Target, a DUF7344 domain-containing protein from Halobacteria: MTVLDQAHGIPIDPDDAFHVMSNSRRRQVLLSLSQSEEPQTASELAREIAAIENLVAPSEVTGEQRTTVYVALIQSHLEMMDDLGVVDYDERGKRVEATEATKPVANHIREITSACYDPEGSE

Starting nanobody (VHH), numbered sequentially along the chain: EVQLVESGGGLVQAGGSLRLSCAASGFTFGIHLMYWYRQAPGKEREWVAAINNDGRTKYADSVKGRFTISRDNSKNTVYLQMNSLKPEDTAVYYCNVYIKPGSPTLNEYWGQGTQVTVSS

The predicted pose of the binder on its target:
């Protein structure tokens, strides 16, 4: 019996998984969804991502900062991530929820991030 | 349960140093933006410093060059190294995080705070 014969496989092609993980906003969407079993709105994800990118509290995120991220999510990232099965995106309601692939891919993101160093600031 | 516990406060002479710690539990620490705030008697709570999950930092102008925020993800702890302390740095210092522990909405969490008193 090989590892691939078990019901633990992530239902995503490896090239697609790497493509999803190649963008910081897509990585943060997966990380945020992995912590919740409830659907999340694109607007709330955008505020969280904008806070992280600008190093401000979510309450201090400006409308411009949030809108910049929101547009990227709804015009590009969320539909692509839905097409690849790493999220379930309801375009009409602008709501996103996890799939069976979300947590496993998020775990790999955490492992990669933990293994990588920042040559300017980390040891 | 999400918990943040600050420590390391105390009484120090002006020009001195203190290192504050904030021990975190109940959430995945290494992926969150962490904050320090402070509140002096009779004043509103003000932001002091932030550190991103990738180690990038930002500081309030009043503390730049004197304070350093850092994190140790293996210990689920964020630190605030405070050097060249001034009497106006006297405050209760709080750590803070926004997270979604099973909720679609970001919730704000605070520690109990630790008192820093700088005497002249």

All structures and binding effects described here were computed, and none was measured.

## Round 1: K100Y and S103G

With K100Y and S103G in CDR3, the design was superior to the start by the score. K100 had formed a salt bridge with target E48 and a hydrogen bond to Q40. In a shifted pose, Y100 lay against target Q28, S32, E48 and I52. S103 had only grazed target S36, whereas the G103 backbone hydrogen-bonded to R47. A broad ring and a more flexible loop may both have helped, but their effects were not separated. This design became the parent.

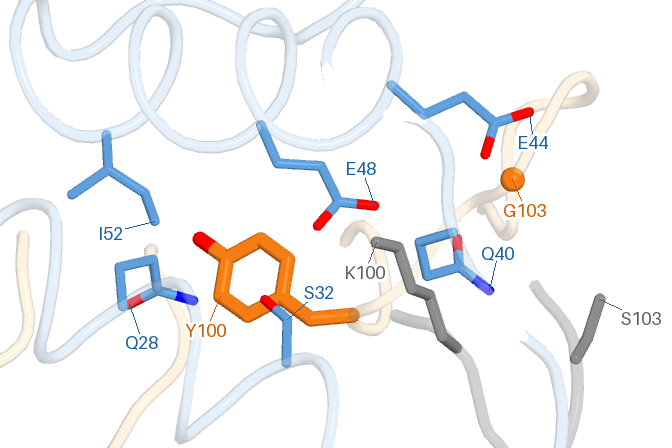
K100Y and S103G near target Q28, S32, E48 and I52, with the old binder laid onto the new pose (old side chains gray, new ones orange, target residues blue). These views use one predicted model apiece and draw its polar contacts as dashes; some don't hold up in repeat predictions, and the text doesn't count them.

## Round 2: Y98L and P101A

The CDR3 swaps Y98L and P101A made the modelled interaction much weaker. Y98 had rested on target A57 and P58, and P101 on S32, Q35, S36 and Q40. The variant could not be placed reliably. Losing either ring could have been responsible, and both swaps were dropped.

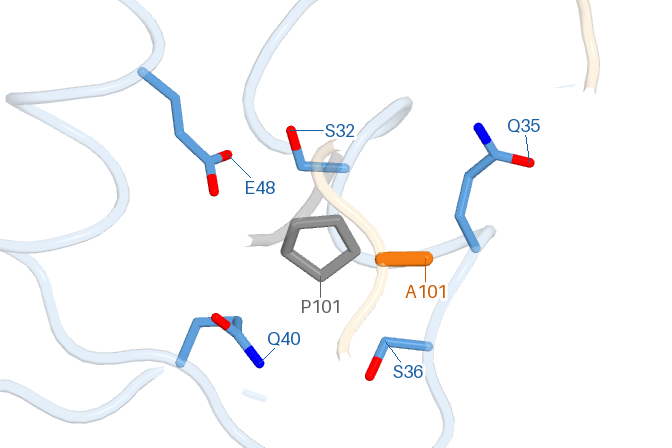
P101A near target S32, Q35, S36 and Q40, with the variant laid onto the parent's pose.

## Round 3: N52M

N52M, in CDR2, was far inferior by the score. The asparagine had hydrogen-bonded to the backbone of target I52, which a methionine side chain cannot do. No dependable pose emerged, so the longer chain may also have been a poor fit.

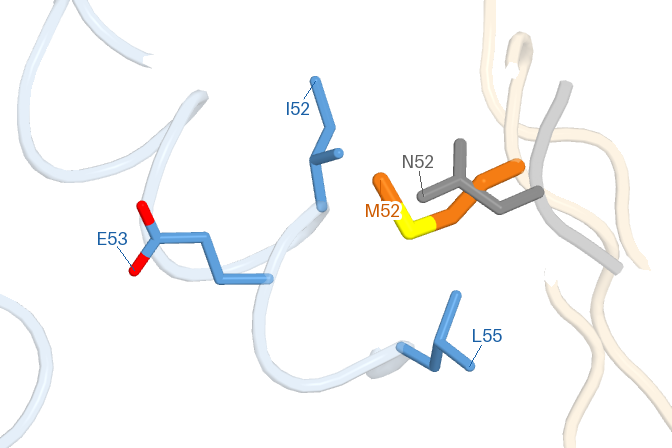
N52M beside target I52, E53 and L55.

## Round 4: Y35Q

After Y35Q in CDR1, the modelled interaction was much weaker. The tyrosine had hydrogen-bonded to the backbone of target V56 and covered V56 and A57, while glutamine only brushed A57. Binder Y100 also lost target Q28 and S32. This nonpolar target loop seemed to suit a ring with a polar tip better than a flexible amide.

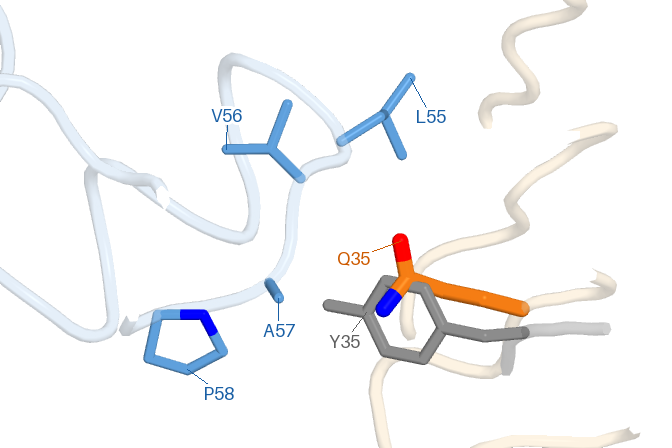
Y35Q beside target V56, A57 and P58.

## Round 5: P101Q

By the score, P101Q fell far below the parent. Proline had sat where a target helix runs into a loop, touching S32, Q35, S36 and Q40. The glutamine variant had no trustworthy pose, perhaps because this parent relied on proline to shape CDR3.

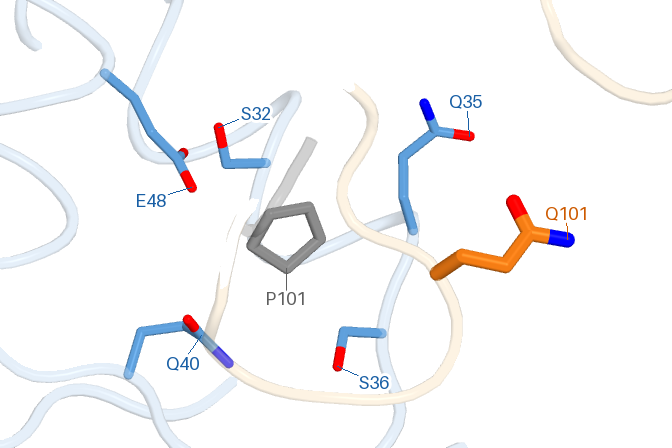
P101Q near target S32, Q35, S36 and Q40, with the variant laid onto the parent's pose.

## Round 6: G103P

G103P weakened the modelled interaction greatly. The glycine backbone had hydrogen-bonded to target R47, and the variant's placement was uncertain. Proline restricts backbone angles and may have prevented the turn that allowed this bond.

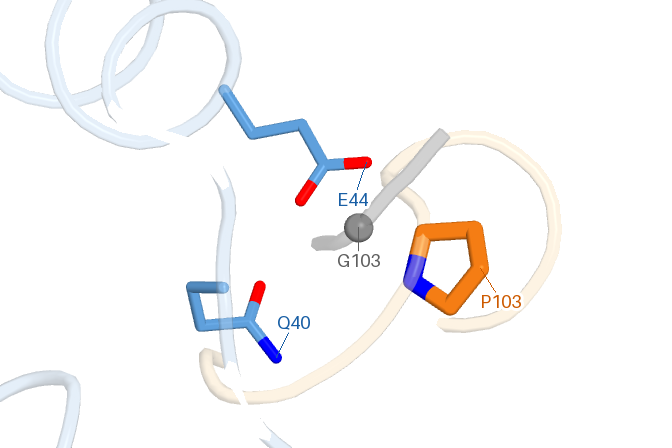
G103P near target Q40 and E44, with the variant laid onto the parent's pose.

## Round 7: K58S

The CDR2 swap K58S gave a design far inferior by the score. Lysine had run along target L55 and hydrogen-bonded to the backbone of N54. The model found no convincing pose with serine, which was probably too short to do either job.

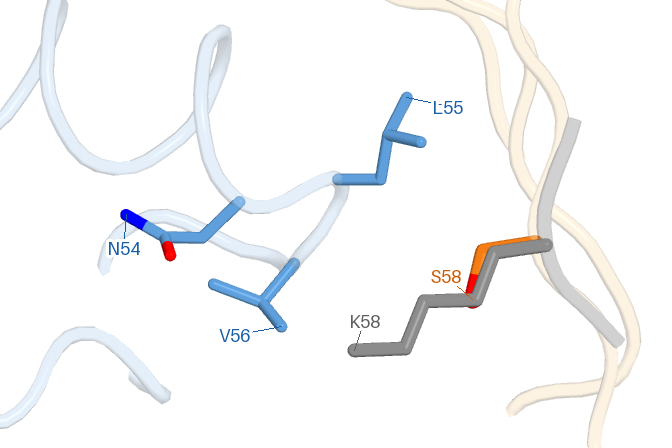
K58S beside target N54, L55 and V56.

## Round 8: Y100L

With Y100L, the modelled interaction became much weaker. Tyrosine had spanned target Q28 and S32 on one side and E48 and I52 on the other. The leucine variant did not settle into a reliable pose, suggesting that nonpolar character could not replace the ring's reach and flat shape.

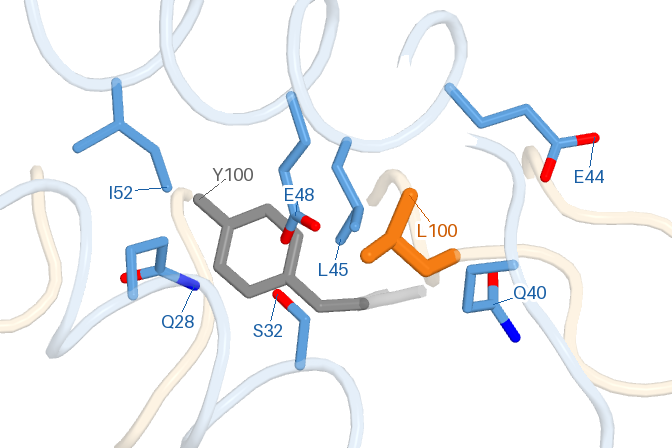
Y100L among target Q28, S32, E48 and I52.

## Round 9: I31L and Y100P

Pairing I31L in CDR1 with Y100P in CDR3 was far inferior by the score. Binder I31 had leaned on target L31 and R110, and Y100 on Q28, S32, E48 and I52. No firm pose was obtained. Losing the tyrosine was a plausible cause given round 8, though I31L could have contributed.

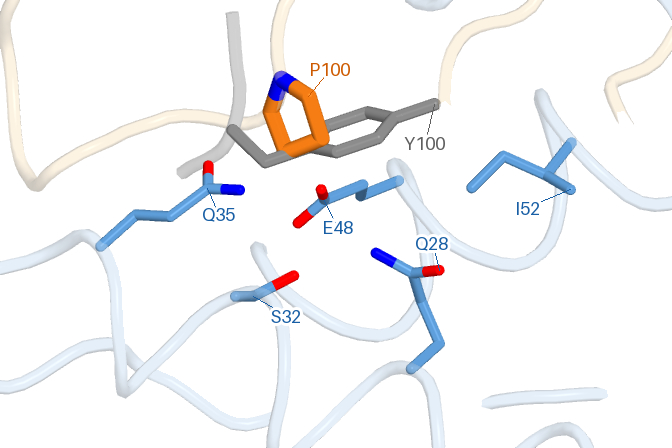
Y100P near target Q28, S32, E48 and I52.

## Round 10: L106Q

L106Q, late in CDR3, left the modelled interaction much weaker. Leucine had nestled against target R47, P58 and S59, but glutamine kept no consistent contact, and binder Y100 also lost target Q28. The proline ring and the carbon stem of arginine probably favored a nonpolar partner.

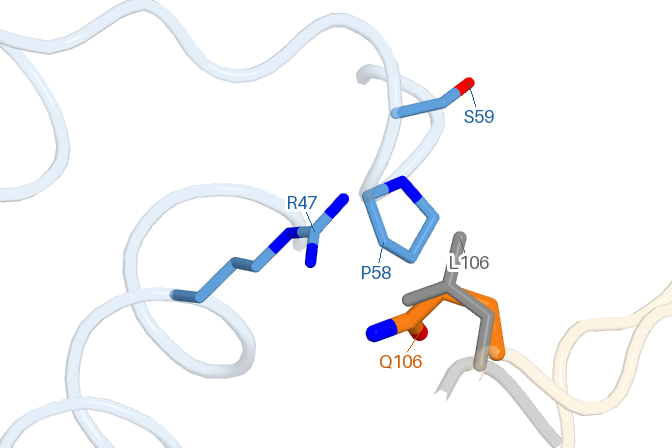
L106Q near target R47, P58 and S59.

## Round 11: P101L

The P101L variant was far inferior to the parent by the score. Leucine held none of proline's contacts with target S32, Q35, S36 and Q40. The pose moved, separating binder Y100 from target Q28 and I52 and breaking the bond from binder K58 to target N54. In this parent, proline may have helped position residues well beyond itself.

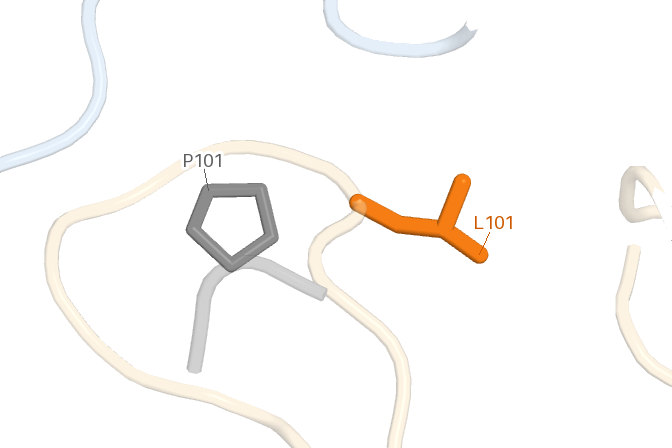
P101L, with the old binder laid onto the new pose and no target residue close enough to be drawn.

## Round 12: G102D

The modelled interaction weakened sharply with G102D. The glycine backbone had hydrogen-bonded to target E48, and the variant could not be positioned with confidence. Aspartate may have been repelled by that glutamate, or may have strained the loop.

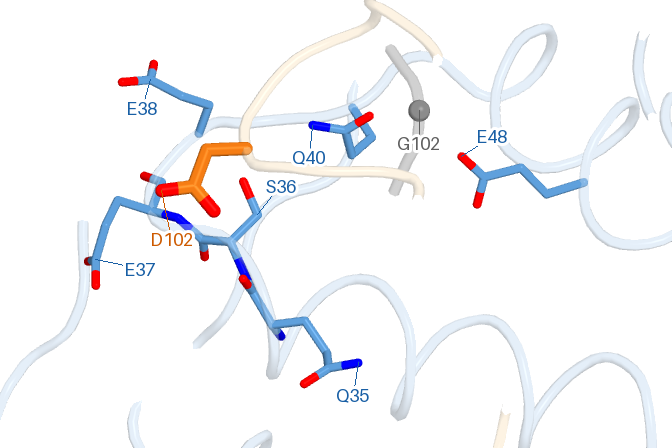
G102D near target E37, E38, Q40 and E48, with the variant laid onto the parent's pose.

## Round 13: L106D

L106D proved far inferior by the score. Leucine's contacts with target R47, P58 and S59 gave way to an uncertain pose. Although aspartate could in principle pair with R47, this result and L106Q both pointed to a need for nonpolar bulk.

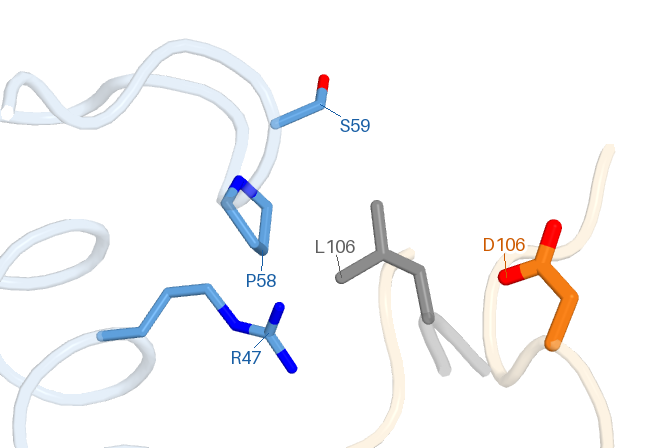
L106D near target R47, P58 and S59, with the variant laid onto the parent's pose.

## Round 14: N53Y

N53Y, in CDR2, made the modelled interaction much stronger. Asparagine had only skimmed target Y117. Tyrosine hydrogen-bonded to target Q28 and lay against L31 and T113, so it probably filled an underused helical patch with both nonpolar surface and a polar group. The gain came despite binder N52 losing its bond to target I52 and binder P101 losing target S32. This design became the parent.

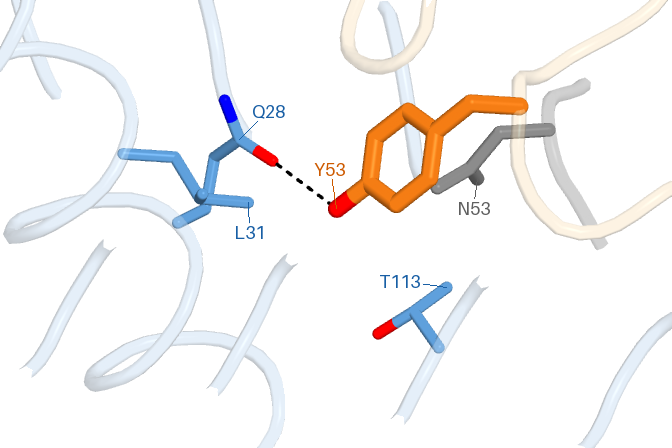
N53Y beside target Q28, L31 and T113.

## Round 15: I31V and P104I

Together, I31V in CDR1 and P104I in CDR3 were far inferior to the new parent by the score. Valine kept target L31 and R110 but lost Q35. P104 had lightly touched target E44 and R47, and isoleucine made no lasting contact. Binder Y100 also slipped off target S32 and I52. Either the shorter side chain or a looser CDR3 could have been the cause.

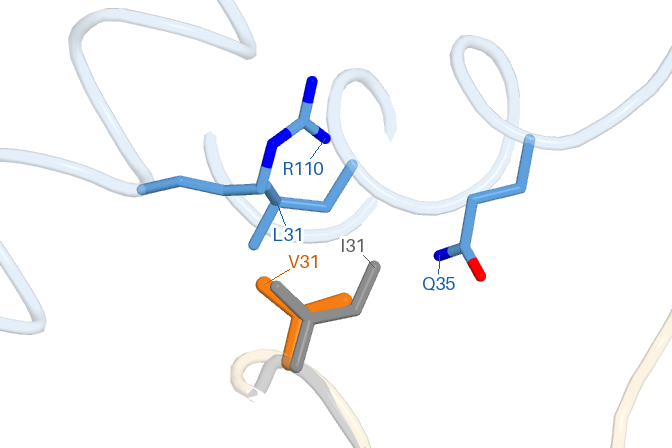
I31V beside target L31, Q35 and R110.

## Round 16: G103H

G103H weakened the modelled interaction. The backbone hydrogen bond to target R47 disappeared, histidine found no stable partner, and binder L106 lost target R47, P58 and S59. As with proline, replacing glycine seemed to disturb the path of the loop.

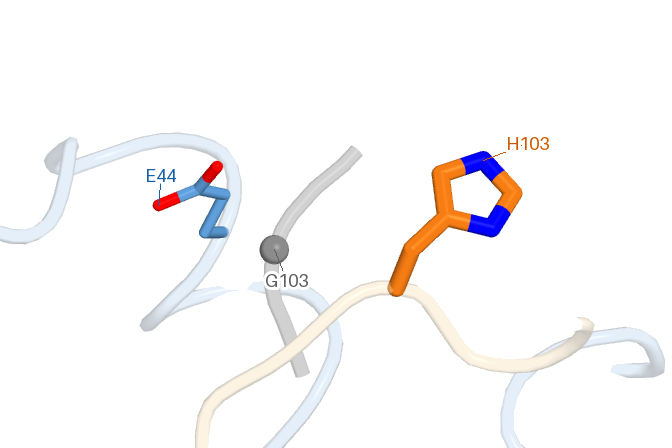
G103H near target E44.

## Round 17: P101Q

Tried on the parent carrying Y53, P101Q was about level by the score. Proline had touched target S36 and Q40, while glutamine only grazed Q35. In a shifted pose, binder Y53 lost its bond to target Q28 but reached Y117, and binder H32 bonded to target Q35. Y53 may have made proline less necessary than in round 5. The swap was not kept.

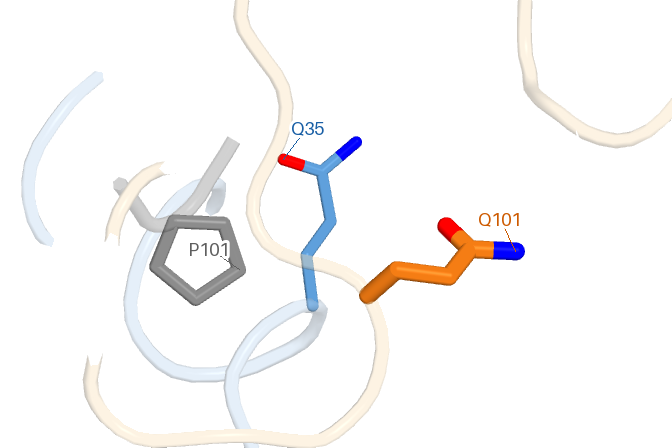
P101Q near target Q35, with the old binder laid onto the new pose.

## Round 18: R56L

With R56L in CDR2, the modelled interaction was much weaker. Arginine had hydrogen-bonded to the backbones of target I52 and E53 while lying along L55. The variant lacked a credible pose, probably because leucine could not supply those bonds.

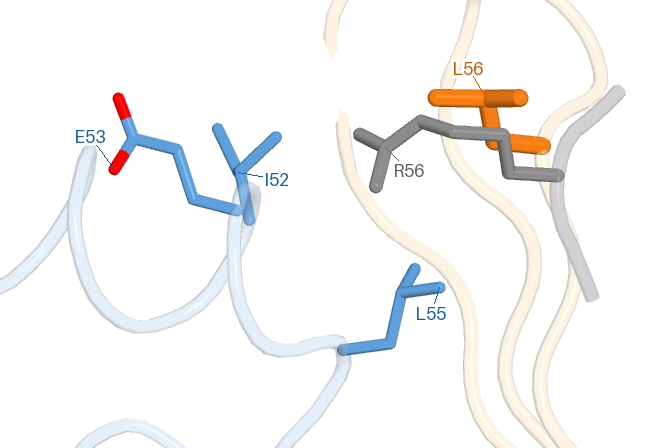
R56L beside target I52, E53 and L55.

## The final design

The best design came from round 14 and carried K100Y, S103G and N53Y. It was far superior to the start by the score, and its interface was predicted with confidence.

Final sequence: EVQLVESGGGLVQAGGSLRLSCAASGFTFGIHLMYWYRQAPGKEREWVAAINYDGRTKYADSVKGRFTISRDNSKNTVYLQMNSLKPEDTAVYYCNVYIYPGGPTLNEYWGQGTQVTVSS

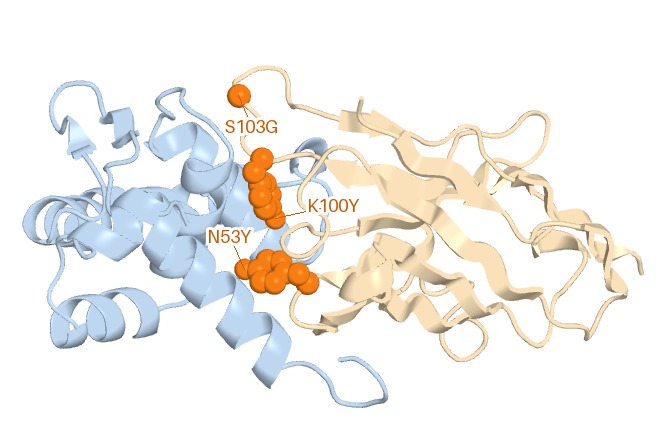
The final complex, with the target pale blue, the binder pale orange and the side chains that differ from the start as orange spheres.

## What this target wants

The predictions favor tyrosines against the target's helices: binder Y53 at target Q28, L31 and T113, and binder Y100 across target Q28, S32, E48 and I52. Around target residues 52 to 57, they favor long side chains that combine nonpolar contact with hydrogen bonds to the backbone, as binder Y35, R56 and K58 did. Shorter replacements at those positions fared badly.

In CDR3, the models prefer glycines at 102 and 103, whose backbones bonded to target E48 and R47, and a nonpolar L106 beside target P58. Binder P101 was the safest choice, although glutamine was tolerated once Y53 was present. Binder I31 and Y98 added nonpolar contact, but neither was tested alone. The predictions argue against methionine at binder position 52, leucine at 100, aspartate at 102, proline or histidine at 103, and polar or acidic side chains at 106.